Biochemist: The target is an Immunity protein 52 domain-containing protein from Rhodococcus, possibly just one domain of it. Its sequence is: MSFFGRRPTVAGYWGTRVQSSQEVAQTMRAFLDDLEAIDPELALSLVSTAEFDKVPADLSVDGLVRIFEHSRSKEMGYSDTPGPGYDIDLSPEDGTARRVGAWVGGLETSAPNSVLVSLPTETQLTDSTRRLLDPDIGDAIMRVIVKHWEPERARWSIGDYRHLQNRSKGEVEVGWETYFHSGVTFDRSALPQSAVVEELPTGTLIRLGDKPMQVDAADIVAVRAALGYPVQAPQWVRSSPLHQMSRNVLTGWPASPFDSIVRWHSEPTCSRGSSIRIQRFGGRWSAIC

The starting design is a helical, 63-residue minibinder: MREELLELIKDKSPIQQILIIRGAKRIYFDYPPSMTKEQLLEFVEKNPEKLKDFNYVEEIISR

This is the structural model for those sequences.
Amino acid sequence: MSFFGRRPTVAGYWGTRVQSSQEVAQTMRAFLDDLEAIDPELALSLVSTAEFDKVPADLSVDGLVRIFEHSRSKEMGYSDTPGPGYDIDLSPEDGTARRVGAWVGGLETSAPNSVLVSLPTETQLTDSTRRLLDPDIGDAIMRVIVKHWEPERARWSIGDYRHLQNRSKGEVEVGWETYFHSGVTFDRSALPQSAVVEELPTGTLIRLGDKPMQVDAADIVAVRAALGYPVQAPQWVRSSPLHQMSRNVLTGWPASPFDSIVRWHSEPTCSRGSSIRIQRFGGRWSAIC
Amino acid sequence: MREELLELIKDKSPIQQILIIRGAKRIYFDYPPSMTKEQLLEFVEKNPEKLKDFNYVEEIISR
């Protein structure tokens, strides 16, 4: 039972974009309308308070302005602090395992601007929320994020895919769906054959198959290689996929999905003087809580 | 809860306090095992630097 981290999240990220509370409220309202149009289970009605409670909220543009302004009020100690932006946390009426969070309208500090849609884990699904893990719903959420927030990068992902990547700060995170703005270059010929590539008005969307929760680790690695990132053999499993999330030595080779990764030469696109290291690690994952 | 959090981090700069509180809120609502407000306060007391780290917060909520 000790495995966690299969909560799907669809998230977009961008650098500095200083906006007024009116601007972010207008964008948020339009975004929430489109989310609800995807599926009524994506309708949100509660806001988190400063006491970390969830209460009914006025989510009109005017109500959102007040929520966003309060997130930066002098009660939070930064009425004269430049540009941290605004935050909001919204959940559905039943308050269950799905929500929208956003940090928007500010300078990039140690954190980017972001919007995030959290979906139920497989074990948290109810009869009314079962559709939320369908690929067409995840794809629609991604497109609504891209449409309204115009992120520099976005992804539909779970912890399994995230941990596989050992990302450096600022890298595009690869997921079942991966979006990046047109300024990001990638090698189309290195993409896996399972990848469906679509050009959107502002960037590129890559989809890896039709089963969001079952993306092959090799496909994640191939998309990373196409983006020019270091290709490291995941070292979190020595025996089975479930053991990958508990305890593994990062100095060993993982089970069968990683045999093909270990045997492949990665042809990184790094320049002279930057070595690409394909390192074998024993994978060790801790059971969390 | 907010007043207790601010007391725990009163030695941090205003922008650091903002980042810590935002990180704590995201973990409190998104971390798959539910936690009490008391457990969150203990976590913040022991780990304020981690809560400013966006990548750490994202790792926790996706577990």

Where does it sit?

Structural biologist: Across target strands bearing aromatic Y13, F52 and W103 and charged D87, R99 and R155, bordered by loops and short helices. Every structure and binding change we discuss is a computed prediction, not an observation.

Biochemist: The first round is R2→M. This binder arginine, in helix 1, contacts target A50, E75 and M76 and hydrogen-bonds to the E75 backbone. Does the variant retain less predicted affinity than the parent sequence, our best design so far?

Structural biologist: Yes, far less, and it can't be placed reliably. Methionine keeps a long side chain but cannot donate that hydrogen bond, which probably matters.

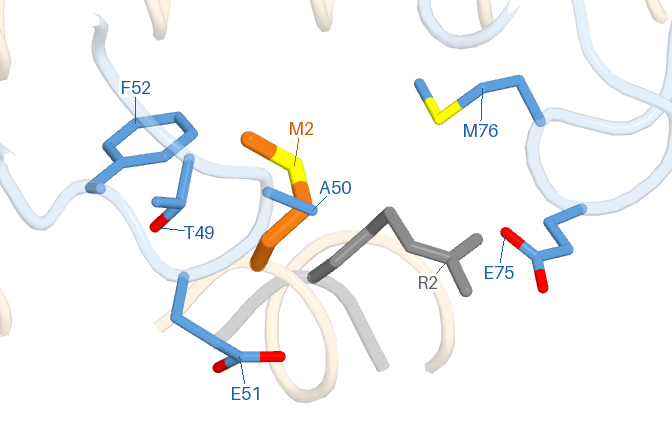
R2→M near target A50, E75 and M76, with the old side chain gray, the new one orange and target residues blue. Only one of the repeated predictions is pictured each time, with dashes for its possible hydrogen bonds; the description keeps to bonds found in a majority of the models.

Biochemist: Does R2→H, facing those same target residues, show enhanced affinity in the model?

Structural biologist: No, predicted affinity is greatly diminished, and the pose is uncertain. Histidine can donate a hydrogen bond, but is shorter and mostly neutral. Arginine's reach and charge may both count, so it stays.

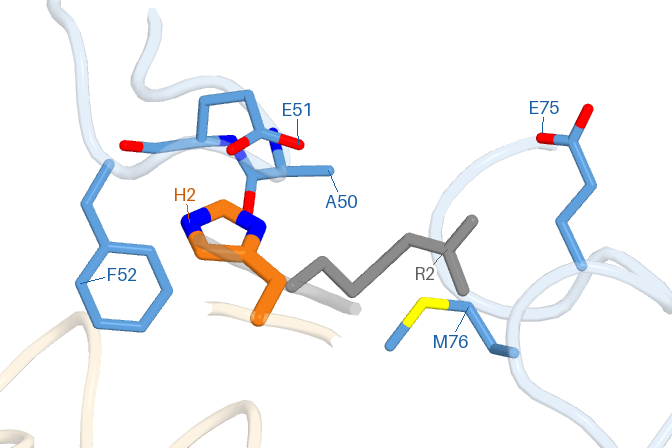
R2→H beside target A50, E51 and E75.

Biochemist: Take L5→V + K25→A + E58→D. Binder L5 and K25 rest against target F52, and K25 forms a salt bridge with D87. In helix 5, E58 hydrogen-bonds to target Y13 and pairs with R155. What is the predicted impact?

Structural biologist: Computed binding strength decreases sharply, with no dependable pose. Each mutation shortens a contacting side chain, so any could be responsible.

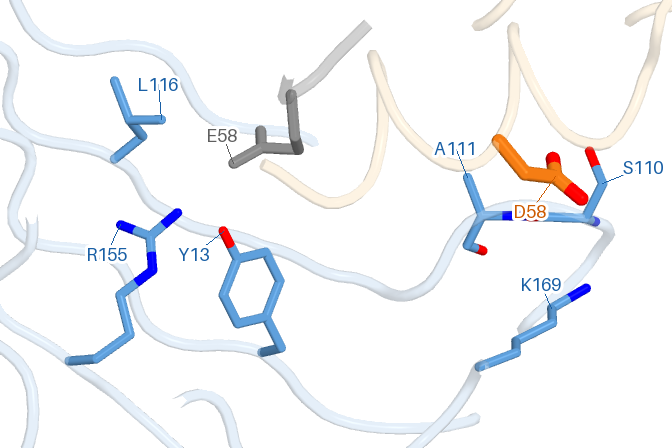
E58→D near target Y13 and R155.

Biochemist: Binder D30, in helix 2, forms a salt bridge with target R99. If the parent sequence acquires D30→S, which way would modelled binding move?

Structural biologist: Upward, most likely, making this the new parent sequence. Serine only grazes R99, and the pose shifts. Binder I18 reaches target M76, while R2 gains F52 and trades its packing against A50 for a hydrogen bond to that backbone. Binder M1 loses target E51. Perhaps giving up the salt bridge allows better seating overall.

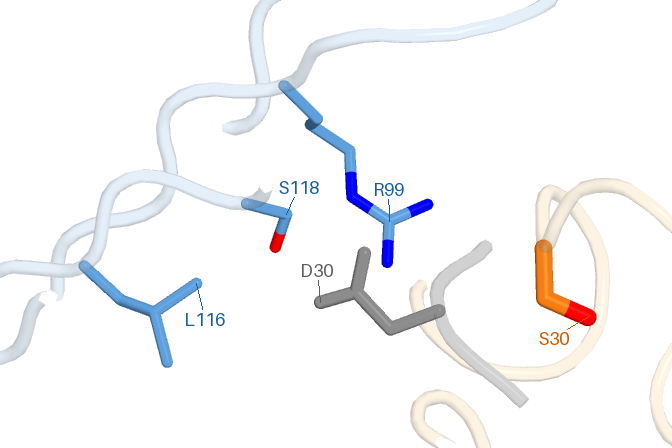
D30→S beside target R99, L116 and S118.

Biochemist: Next is G23→K + K25→Y + F54→L. Binder G23 brushes target W103. K25 contacts target F52 and D87 and now hydrogen-bonds to the S48 backbone, while F54 lies against target Y13, W103 and S114. Which direction does predicted affinity move?

Structural biologist: Steeply downward in the model, with no reliable placement. Crowding at position 23, lost charge at 25 and lost aromatic contact at 54 are all plausible causes.

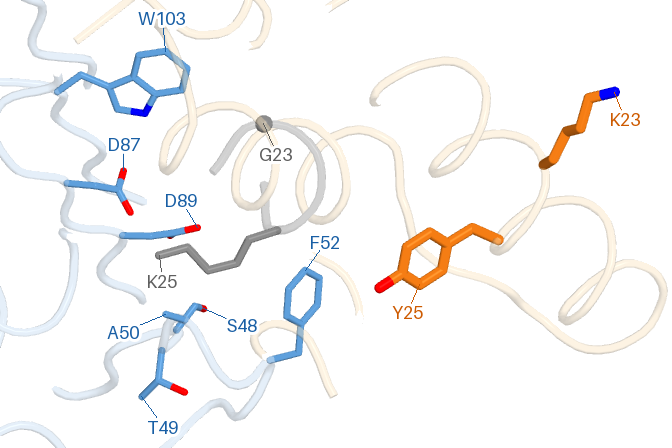
K25→Y and G23→K among target S48, F52, D87 and W103.

Biochemist: Binder P14, early in helix 2, leans on target Y78. So if I introduce P14→E, does predicted binding go down?

Structural biologist: Yes, it is predicted to drop a long way, and the pose is unresolved. Proline offers the aromatic ring a rigid, nonpolar surface, which a flexible acid probably replaces poorly.

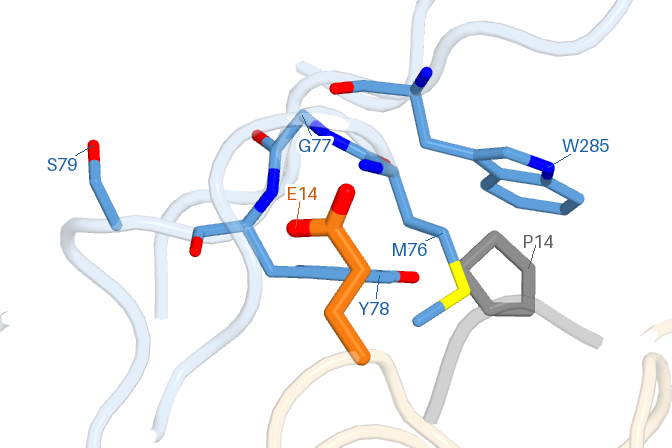
P14→E near target M76 and Y78.

Biochemist: Consider P14→D + Q17→L + L51→M. Besides that proline's contact with target Y78, binder Q17 skims target M76, and L51 skims W103. Does this variant retain less computed affinity?

Structural biologist: Yes, much less, without a trustworthy pose. That fits an acid being unsuitable at position 14, although the other mutations could contribute.

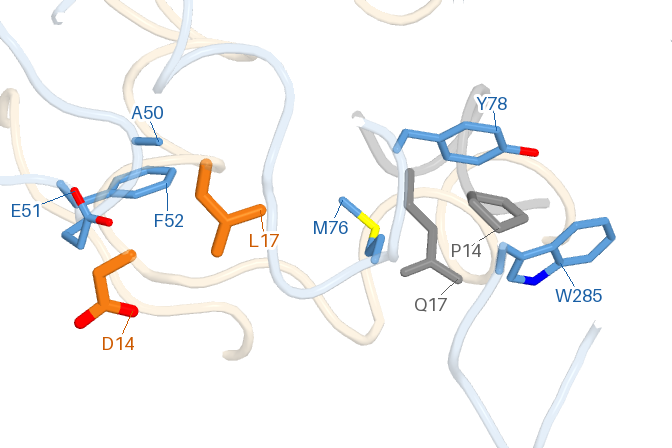
P14→D and Q17→L near target M76 and Y78.

Biochemist: Now R22→M + N55→Q + E59→Q. Binder R22, in helix 2, hydrogen-bonds to the target backbone at S71, P84 and G85 and lies against Y86, D87 and W103. Binder N55 lightly touches target Y13 and R162, and E59 brushes R162. Is predicted affinity enhanced?

Structural biologist: No, it is greatly diminished in the model. Binder M22 keeps only target W103, the glutamines make glancing contacts, and the pose shifts, taking binder I18 off target M76. I suspect the lost arginine hydrogen bonds, but this variant doesn't isolate them.

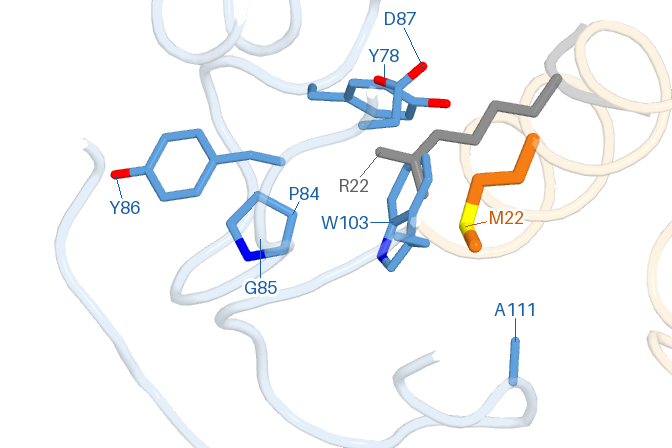
R22→M among target P84, G85, D87 and W103.

Biochemist: What is the predicted impact of R22→A alone, at that same patch of target backbone?

Structural biologist: Modelled binding strength decreases heavily, and no pose is convincing. Alanine, like methionine, has no side-chain donor for backbone carbonyls, and it also gives up the packing. The arginine looks like an anchor.

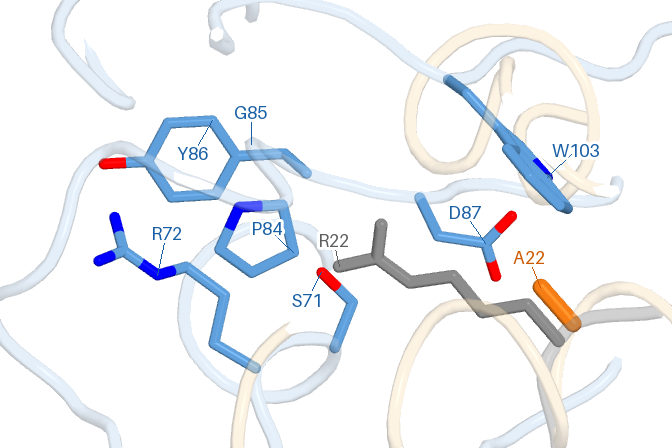
R22→A near target S71, P84, G85 and W103.

Biochemist: Binder K25 still sits against target S48 and F52, paired with D87. If the parent sequence acquires K25→E, which way would computed binding move?

Structural biologist: Far downward, most likely, and the placement is doubtful. Glutamate would probably repel D87. Alanine and tyrosine, tried alongside other mutations, also lacked the positive charge this spot seems to need.

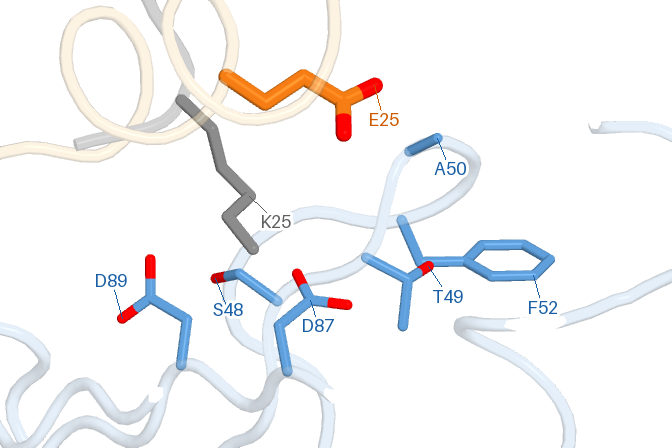
K25→E facing target F52, D87 and D89.

Biochemist: Then F29→D + L40→F + S62→M. Binder F29 lies against target S48, F52, D53 and K54. L40, in helix 3, has no lasting target contact, and S62, in helix 5, just grazes target G5, R6, R7 and T9. Which direction does predicted affinity move?

Structural biologist: Upward in the model, so this becomes the parent sequence. Binder D29 hydrogen-bonds to target S48 and, through backbone, to K54 and R99, though it sits near the like-charged D89. Binder F40 meets target F52. Binder M62 makes a backbone hydrogen bond with target R7 and nestles against T9, R155, S157, I158, G159 and R162. The pose shifts, and binder R22 forms a salt bridge with target D87. Added packing and polar contacts may both help, but no single mutation can take the credit.

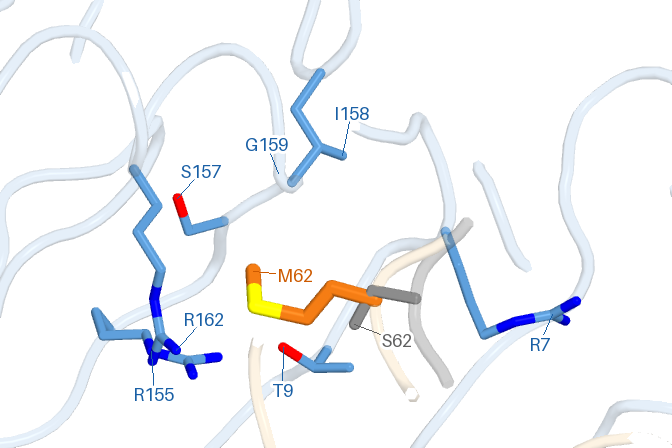
S62→M among target R7, T9, R155, I158 and R162.

Biochemist: Binder E7, L41 and I60 make no lasting target contact. So if I introduce E7→G + L41→F + I60→R, does predicted binding go down?

Structural biologist: Yes, computed binding drops sharply, and the binder adopts a different pose. Its F41 reaches target F52, its R60 meets target R162 and R167, and G7 stays clear. Those contacts don't explain the loss. Glycine may loosen helix 1, or the new arginine may be uncomfortable among positive charges.

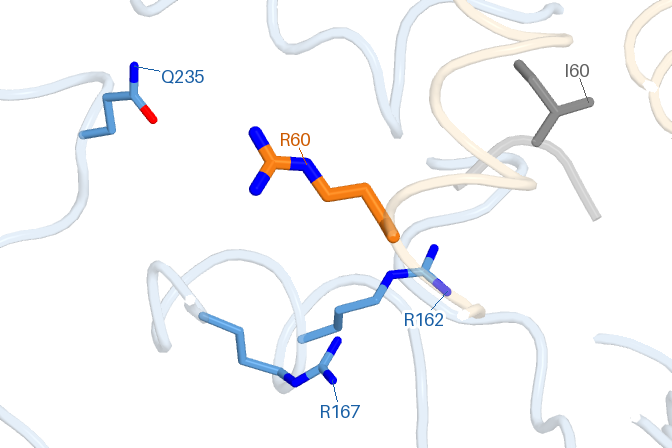
I60→R near target R162 and R167.

Biochemist: Try R2→M + F54→M + I60→V. Binder R2 contacts target A50, E51 and the E75 backbone. F54 sits among target Y13, W103, A111 and P112, and I60 has no regular target partner. Does the variant retain less predicted affinity?

Structural biologist: Yes, far less, with an uncertain pose. R2→M was already costly alone in the starting design, so we can't tell what losing the F54 ring adds.

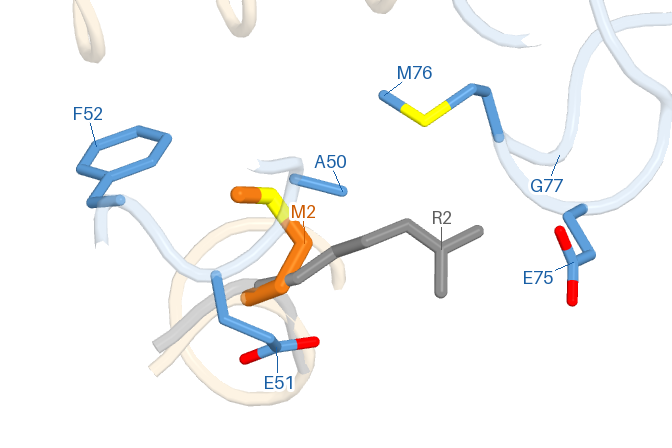
R2→M beside target E51, F52 and E75.

Biochemist: In helix 2, binder I18 rests on target Y78 and P84, Y28 on F52, and S30 skims R99. Does I18→V + Y28→E + S30→T show enhanced affinity in the model?

Structural biologist: No, predicted affinity is much diminished, and the binder has no reliable position. Trimming I18 and replacing Y28 with an acid could both weaken packing against target rings, but the effects are inseparable.

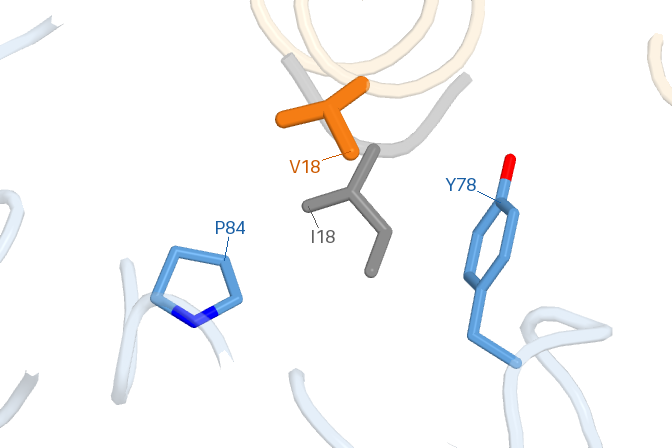
I18→V next to target Y78 and P84.

Biochemist: Binder S34, in a loop, has no persistent target contact. What is the predicted impact of S34→E?

Structural biologist: Computed binding strength is essentially unaffected. The pose shifts, but glutamate finds no lasting partner either, which probably explains the tolerance. The parent sequence keeps its serine.

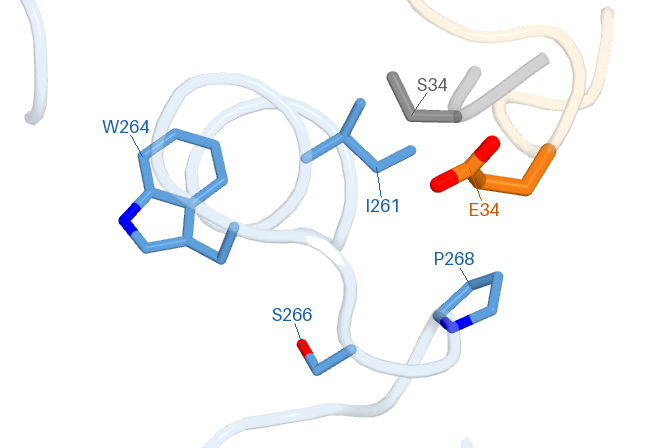
S34→E with target I261, W264, S266 and P268.

Biochemist: Binder E4, in helix 1, currently makes no lasting target contact. If the parent sequence acquires E4→W, which way would modelled binding move?

Structural biologist: Far downward, most likely. Tryptophan gains no stable contact, and the pose shifts. Binder L19 reaches target W103, but binder L5 and A24 lose target F52, and E58 stops packing against target R162. The damage appears indirect.

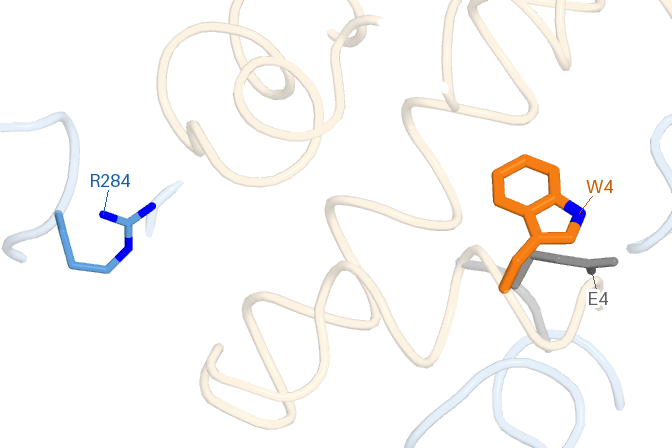
E4→W with target R284.

Biochemist: Which design comes out best overall?

Structural biologist: The one carrying F29→D + D30→S + L40→F + S62→M. It is predicted to bind far better than the start, with a confidently modelled interface: MREELLELIKDKSPIQQILIIRGAKRIYDSYPPSMTKEQFLEFVEKNPEKLKDFNYVEEIIMR

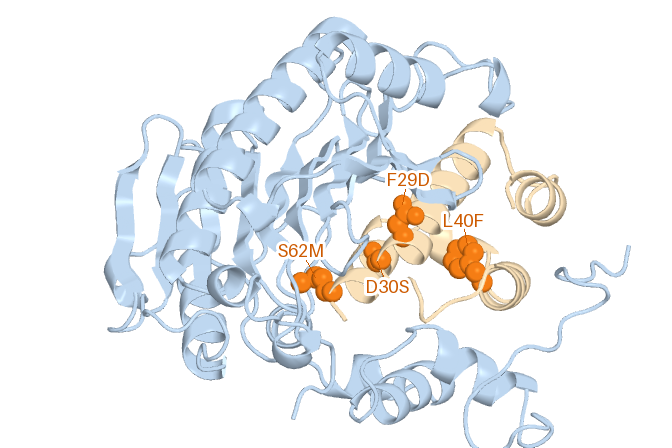
The final complex, with the target pale blue, the binder pale orange and side chains that differ from the start as orange spheres.

Biochemist: So what does this target want from a binder?

Structural biologist: The predictions favor long, positive side chains at binder positions 2, 22 and 25: arginines donating hydrogen bonds to the target backbone at E75 and at P84 and G85, and lysine pairing with D87 and D89. They also favor proline at 14, by target Y78, and serine over aspartate at 30.

Other preferences are less certain because those positions changed in groups. Binder L5, Y28 and F40 surround target F52, I18 covers target Y78 and P84, and F54 provides a ring beside target Y13 and W103. Binder D29 hydrogen-bonds to target S48, E58 pairs with target R155 and R162, and M62 supplies nonpolar bulk near target T9 and I158.

The predictions argue against shortening or neutralizing the positive anchors, placing acids at 14 or 25, and adding tryptophan at 4, even though that position makes no lasting target contact.